The target is the probable molybdenum cofactor guanylyltransferase from Actinomycetes.

Target sequence: MAEFAAVVLAGGRARRLGGVDKLLLPIAGRTLLDRTLDAVAAADPLVVVGPRRTTARPVRWTAEDPPGGGPLAGLQAGLARLPLEARVVAVLAGDHPHLTPATITRLLDALRAAPEAAGAVLSDSGERLQWLVGVWRAGALREAMPADVRNRPLRAVLAPLAPLTVPAIEAEASDVDTPEDLRRADPTSE

Starting minibinder sequence: SNEEYDILYEFLEYAFEKAIKTKDPNYEKLLKNFYKEVFEMLKNNPDLKEYLKKFQKLYEDYKSQ

Backbone model:
């Protein structure tokens, strides 16, 4: 029995770089998306929100409605695909190649130790919250979802829930936006 | 702006260099597929002719390895 479900946000124009799909960038034989999905390999179900792509592991696909509606619309679409029995959900952006299953376990442990908390999110060395690296009680997310999700910042919905913070270890909170980030994400680099 | 195409070029330059060193067929396949998507995007925009030439040169240099 899986302890958690996962929703990976892989849609929207922010996943594009020069008109191409950034999440398909290969890093050491795996796409950026596949490396992110490895962190939540234990999730059941594992839902990916966005345009369908080939992935190394089986996933359940859905899409935000309307298309291009932003990460909050993506979260709504992903939550709609979870069974009602899924009590805890990891919510990730699809461009975090440094996350590991241990990262997710630390977030889950923090949430388990605090029954009244709505969720737990990763914080970086600057104490900035990574709103798209967290685990949440599904009921709390569903209750917080506004009627109109279009073009609203995800942070505006999640921040009032006052999630626990879990400090990142090393570079695990980093996403990939620059060539230097790519070099840093490659385990075969110097 | 042109900044995003410069970023794409640097990504591919790094990735092709790694593919030459590692000679992993799965990595090469993923990288060739990704390059084809970049090529088609550039080809379909006449304002990006200089970038098209630049990316073609990069791929041809990789192929000659």
């Amino acid at each position: 029995m899986a302890e958690f479900a996962a929703v990976v946000l892989a849609g929207g124009r922010a996943r594009r770089l020069g008109g191409v799909d950034k999440l398909l960038l290969p890093i050491a034989g795996r796409t950026l998306l596949d490396r992110t999905l490895d962190a939540v390999a234990a999730a059941d179900p594992l839902v990916v929100v966005g345009p369908r792509r080939t992935t190394a592991r089986p996933v359940r696909w859905t899409a935000e409605d309307p298309p291009g509606g932003g990460p909050l619309a993506g979260l709504q679409a992903g939550l709609a695909r979870l069974p009602l029995e899924a009590r805890v959900v990891a919510v990730l952006a699809g461009d975090h190649p440094h996350l590991t299953p241990a990262t997710i376990t630390r977030l889950l442990d923090a949430l388990r130790a605090a029954p009244e908390a709505a969720g737990a999110v990763l914080s970086d060395s600057g104490e900035r919250l990574q709103w798209l690296v967290g685990v949440w009680r599904a009921g709390a997310l569903r209750e917080a979802m506004p009627a109109d999700v279009r073009n609203r910042p995800l942070r505006a919905v999640l921040a009032p829930l006052a999630p626990l913070t879990v400090p990142a270890i090393e570079a695990e909170a980093s996403d990939v936006d620059t060539p230097e980030d790519l070099r840093r994400a490659d385990p075969t680099s110097e | 702006s042109n900044e995003e195409y410069d970023i794409l070029y640097e990504f591919l330059e790094y990735a092709f260099e790694k593919a030459i060193k590692t000679k992993d067929p799965n990595y090469e396949k993923l990288l060739k597929n990704f390059y084809k998507e970049v090529f088609e995007m550039l080809k379909n925009n006449p304002d990006l002719k200089e970038y098209l030439k630049k990316f073609q040169k990069l791929y041809e240099d990789y192929k000659s390895q």

All structures and binding changes here are computed predictions, not measurements.

The model says F34Y leaves the interface about as strong as in the starting design, which stays the reference (the best design so far, on which each step builds). In binder helix 2, Phe34 rests against target Val20, Leu24, Leu25 and Pro26. Tyrosine keeps these contacts and adds a hydrogen bond to the backbone of target Asp21, while binder Ile7 loses target Pro179. Either aromatic ring seems to suit this hydrophobic patch.

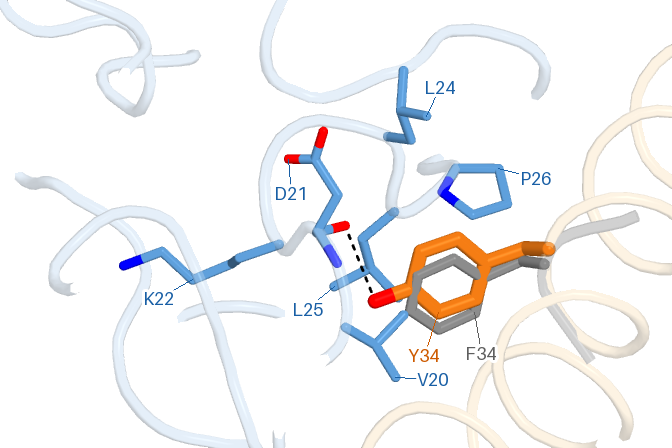
F34Y, with the old side chain gray, the new one orange, and target residues including Val20, Asp21 and Leu24 blue. Dashes in these pictures mark polar contacts in a single prediction; only those that persist from model to model count as bonds in the text.

Modeling suggests that, with E37Q, the binder gains a great deal of affinity. Glu37 in binder helix 2 touches only target Val20. Glutamine also reaches target Asp21 and hydrogen bonds to its backbone. The amide can donate a hydrogen bond where the carboxylate cannot, and removing a negative charge near an aspartate probably helps too. This variant becomes the reference.

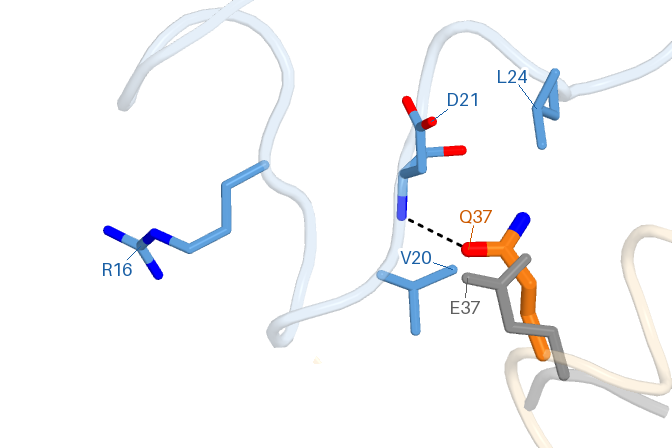
E37Q beside target Arg16, Val20, Asp21 and Leu24.

The K18E variant is predicted to bind less strongly. In the reference, Lys18 of binder helix 1 forms a salt bridge with target Asp186 and hydrogen bonds to both the backbone and side chain of target Thr188. Glutamate finds no lasting partner, plausibly because the aspartate repels it, and binder Leu30 loses target Gly29. Lysine stays.

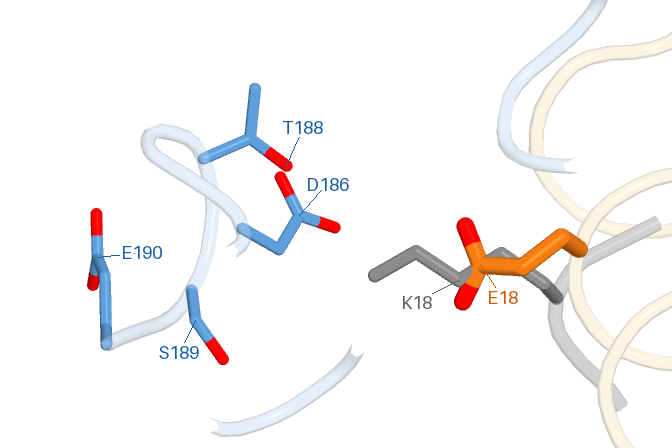
K18E near target Asp186, Thr188, Ser189 and Glu190.

According to the model, L30E greatly weakens the interface. Leu30 in binder helix 2 lies along a target loop, touching its Pro26, Gly29, Arg30 and Thr31. With glutamate the binder cannot be placed reliably, so there are no new contacts to interpret. The cost of burying a charge is one possible cause. The mutation is dropped.

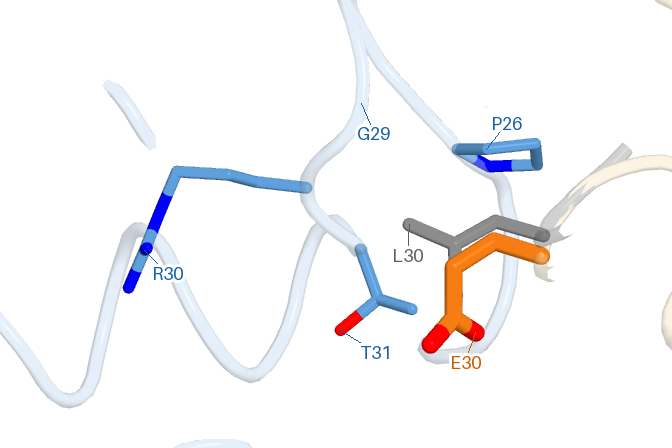
L30E with target Pro26, Gly29, Arg30 and Thr31.

Modeling suggests that Y14R costs the binder affinity. Tyr14 in binder helix 1 leans on target Leu182 and Arg183 and hydrogen bonds to target Asp186. Arginine makes a salt bridge with that aspartate and touches target Pro187, but gives up the ring's other contacts. The pose shifts too: binder Ile7 gains target Leu182 and Arg183, while binder Ile7 and Leu8 both leave target Leu17. The charge pair apparently cannot make up for the losses, and tyrosine stays.

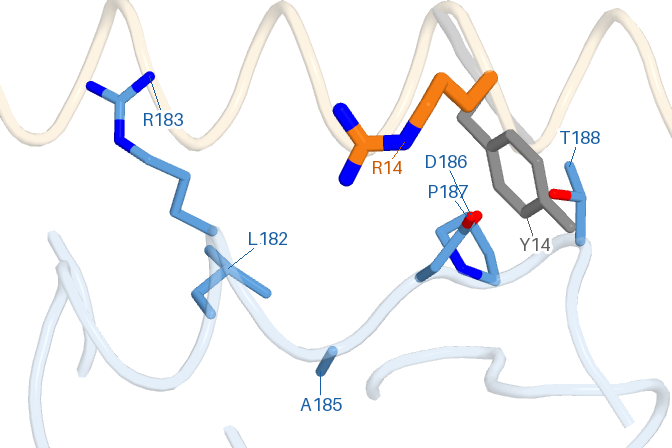
Y14R, with the old binder laid onto the new pose, near target Leu182, Arg183, Asp186 and Pro187.

The K18Q variant is expected to bind less strongly. Glutamine only grazes target Asp186 and Thr188, where binder Lys18 has a salt bridge and hydrogen bonds. Polarity alone seems insufficient without lysine's reach and positive charge, and the reference is unchanged.

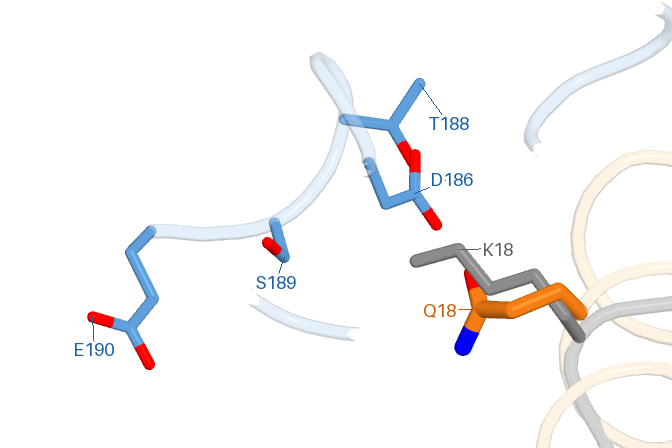
K18Q near target Asp186, Thr188, Ser189 and Glu190.

The model says K18L weakens the interface severely. Leucine touches target Asp186 but can neither pair with its charge nor replace the hydrogen bonds to target Thr188, and binder Leu30 loses target Pro26. A nonpolar group against a carboxylate may shield it from water with nothing in return, which could explain why leucine fares worse than glutamate or glutamine. It is not kept.

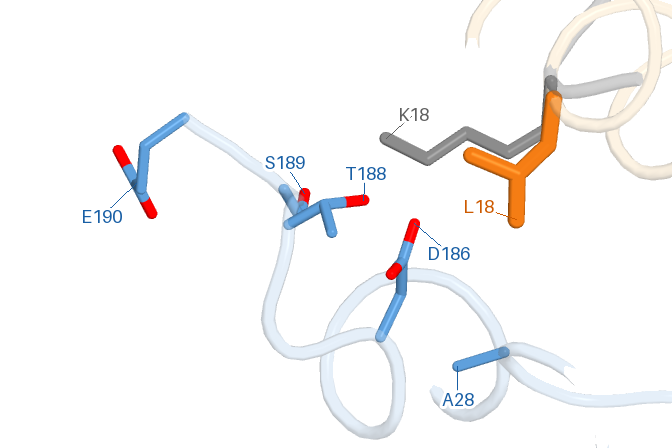
K18L with target Ala28, Asp186 and Thr188.

Modeling suggests that, with L30Y, the binder loses much of its affinity. Like binder Leu30, the tyrosine meets target Gly29, Arg30 and Thr31, but it misses target Pro26. The large, flat ring probably fits this loop less well than a compact aliphatic group, and the mutation is set aside.

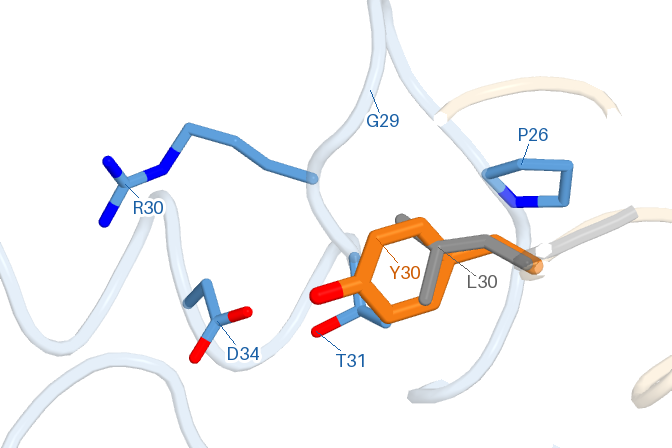
L30Y beside target Pro26, Gly29, Arg30, Thr31 and Asp34.

The F34L variant is predicted to bind far less strongly. Leucine holds target Leu24 and Leu25 but loses target Val20 and Pro26. Some contacts appear elsewhere, including a hydrogen bond from binder Tyr27 to the backbone of target Ala28. However, binder Glu4 loses its hydrogen bond to target Gly18, and binder Lys18 its salt bridge. The smaller side chain seems to unsettle the wider interface, so phenylalanine stays.

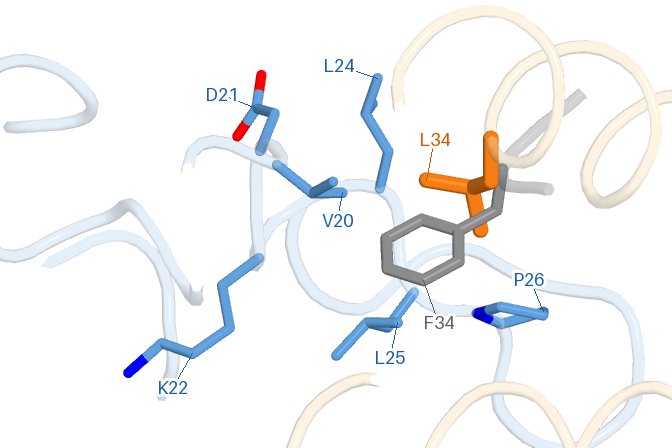
F34L among target Val20, Leu24, Leu25 and Pro26.

In the model, L30R weakens the interface. Arginine hydrogen bonds to the backbone of target Gly29 and touches target Arg30, but lacks leucine's contacts with target Pro26 and Thr31. Trading nonpolar contact for a hydrogen bond, next to another positive charge, looks like a poor exchange. The reference stands.

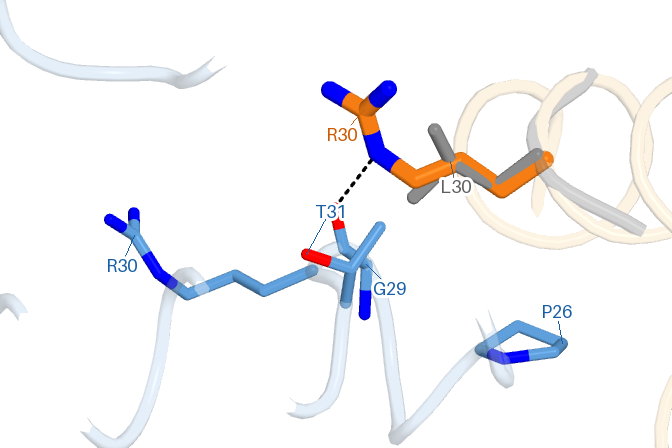
L30R with target Pro26, Gly29, Arg30 and Thr31.

Modeling suggests that, with F11M, the binder gains affinity. Phe11 in binder helix 1 sits between two stretches of the target, with Leu17 and Leu25 in one and Val176, Thr178, Pro179 and Leu182 in the other. Methionine loses target Leu25 and Val176, gains target Asp177 and keeps the rest. Its flexible, nonpolar chain may settle in more easily, though the contacts alone do not explain the gain. F11M joins E37Q in the reference.

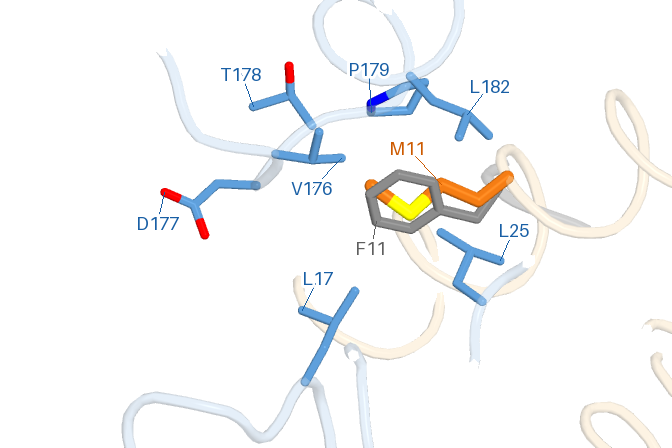
F11M among target Leu17, Leu25, Asp177, Pro179 and Leu182.

The Y5Q variant is expected to bind about as strongly as the reference. Tyr5 in binder helix 1 lies against target Gly18, and glutamine instead hydrogen bonds to that residue's backbone. The two interactions appear roughly interchangeable, and the mutation is not carried forward.

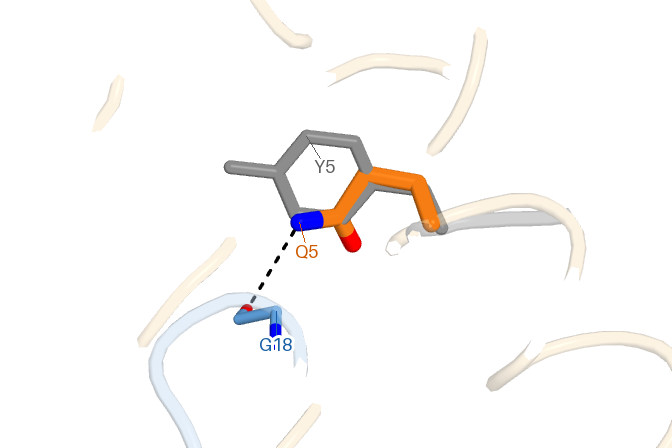
Y5Q next to target Gly18.

The model says Y27M strengthens the interface. In binder helix 2, methionine touches target Pro26, Ala28 and Gly29, just as Tyr27 does, while binder Glu4 loses target Leu17. These contacts give no clear reason for the gain, although a flexible side chain may follow the loop more closely than a rigid ring. The reference now carries E37Q+F11M+Y27M.

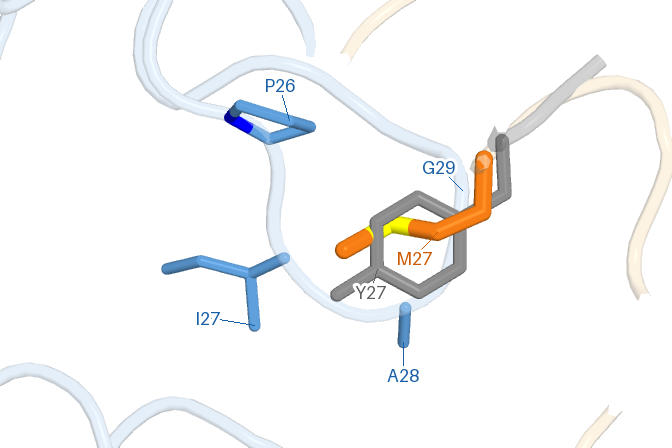
Y27M beside target Pro26, Ile27, Ala28 and Gly29.

Modeling suggests that F34V lowers the binder's affinity. Valine reaches target Leu24 and Leu25 but not target Val20 or Pro26, and binder Asn26 now touches target Gly29 without hydrogen bonding to it. Like leucine in the earlier step, valine seems too small to span the patch that the ring covers, and it is dropped.

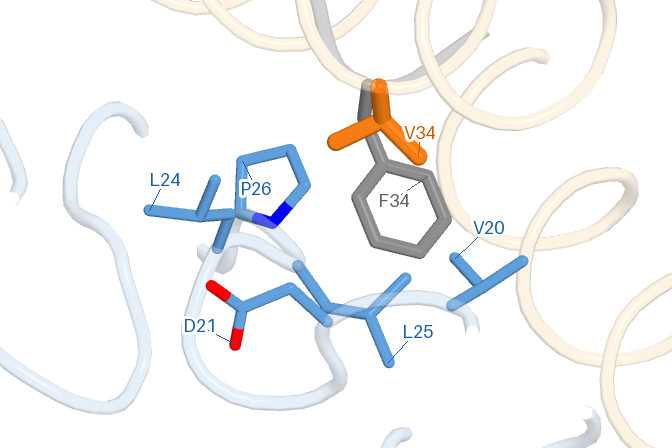
F34V among target Val20, Leu24, Leu25 and Pro26.

The F34I variant is predicted to bind less strongly. Isoleucine keeps target Val20 and Leu24 but loses target Leu25 and Pro26. Binder Gln37 no longer nestles against target Val20 and Asp21, and binder Asn26 again loses its hydrogen bond. Hydrophobicity without an aromatic ring's breadth appears insufficient, so the binder keeps Phe34.

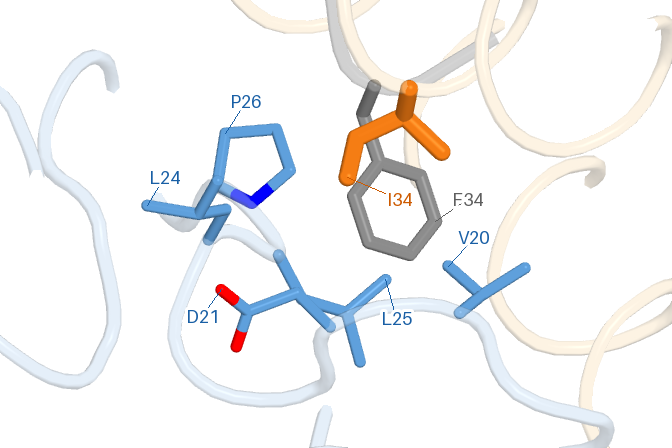
F34I with target Val20, Asp21, Leu24, Leu25 and Pro26.

According to the model, L30I strengthens the interface. Isoleucine retains leucine's contacts with target Pro26, Gly29, Arg30 and Thr31. Elsewhere, binder Met11 gains target Leu25, while binder Asn26 loses its hydrogen bond to target Gly29. Moving the branch closer to the backbone may refine the fit while preserving size and nonpolar character. L30I enters the reference.

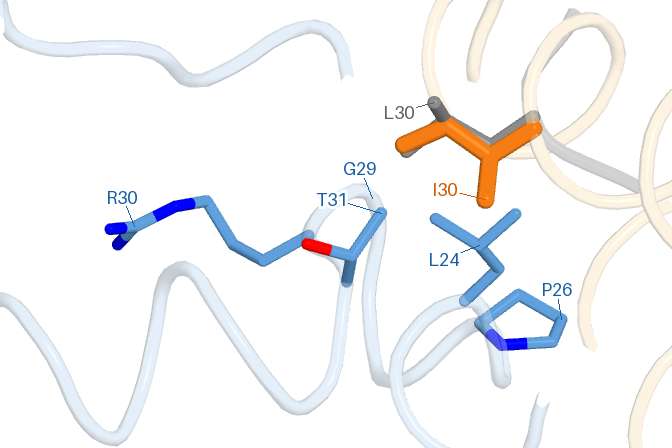
L30I beside target Leu24, Pro26, Gly29, Arg30 and Thr31.

Modeling suggests that, with A15E, the binder loses affinity. Ala15 in binder helix 1 only brushes target Pro26, whereas glutamate presses against target Pro26 and Leu182. Binder Glu10 gains a salt bridge with target Arg183, but binder Lys18 sits less closely against target Thr188. Placing a charge between nonpolar residues probably costs more than the added contact returns. Alanine stays.

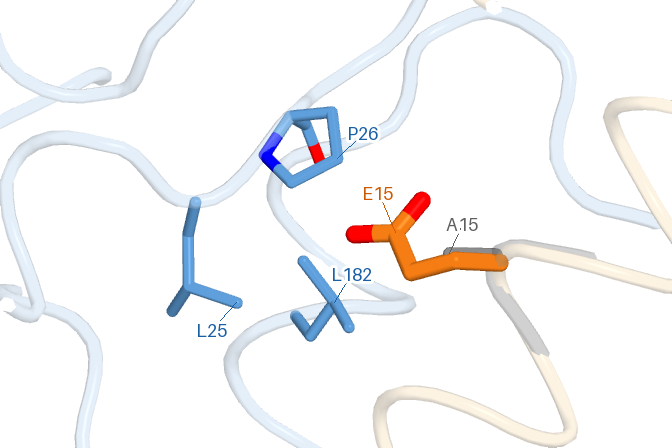
A15E near target Leu25, Pro26 and Leu182.

The M41Q variant is expected to bind about as strongly as the reference. Met41 in binder helix 2 touches target Val20, and glutamine keeps that contact while adding target Gly19. Binder Tyr5 also gains a hydrogen bond to the backbone of target Gly18, and binder Asn26 touches target Gly29. These additions bring no clear benefit, and the mutation is not kept.

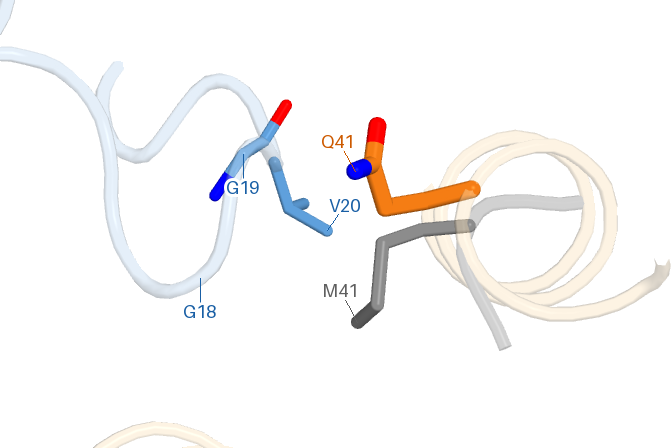
M41Q beside target Gly18, Gly19 and Val20.

The best design overall is F11M+Y27M+L30I+E37Q. Its interface is modeled with confidence, and it is predicted to bind far more strongly than the starting design.

Final sequence: SNEEYDILYEMLEYAFEKAIKTKDPNMEKILKNFYKQVFEMLKNNPDLKEYLKKFQKLYEDYKSQ

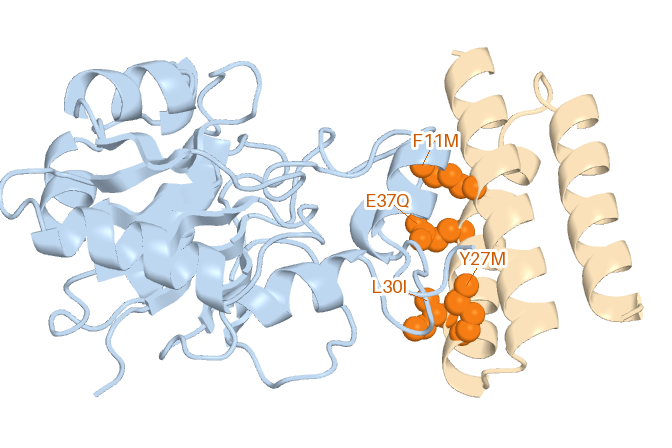
The whole final complex, with the target pale blue, the binder pale orange and the side chains of F11M+Y27M+L30I+E37Q as orange spheres.

Against this target, the predictions favor a closely fitted nonpolar core with polar anchors around it. Binder position 34 calls for an aromatic ring, phenylalanine or tyrosine, spanning target Val20, Leu24, Leu25 and Pro26. Binder position 30 prefers a compact aliphatic group along the target loop from Pro26 to Thr31, with isoleucine ahead of leucine. Methionine is favored over the starting aromatic residues at binder position 11, between target Leu17 and Leu182, and at binder position 27, beside target Pro26.

The favored polar anchors are binder Gln37 for the backbone of target Asp21, binder Tyr14 for target Asp186 and the neighboring helix, and binder Lys18 for target Thr188. That lysine's salt bridge appears in some models but not the final one. Binder positions 5 and 41 accept glutamine with little predicted change. The predictions argue against smaller aliphatic residues at binder position 34, a charged residue or tyrosine at 30, arginine at 14, glutamate at 15 or 37, and replacing the lysine at 18.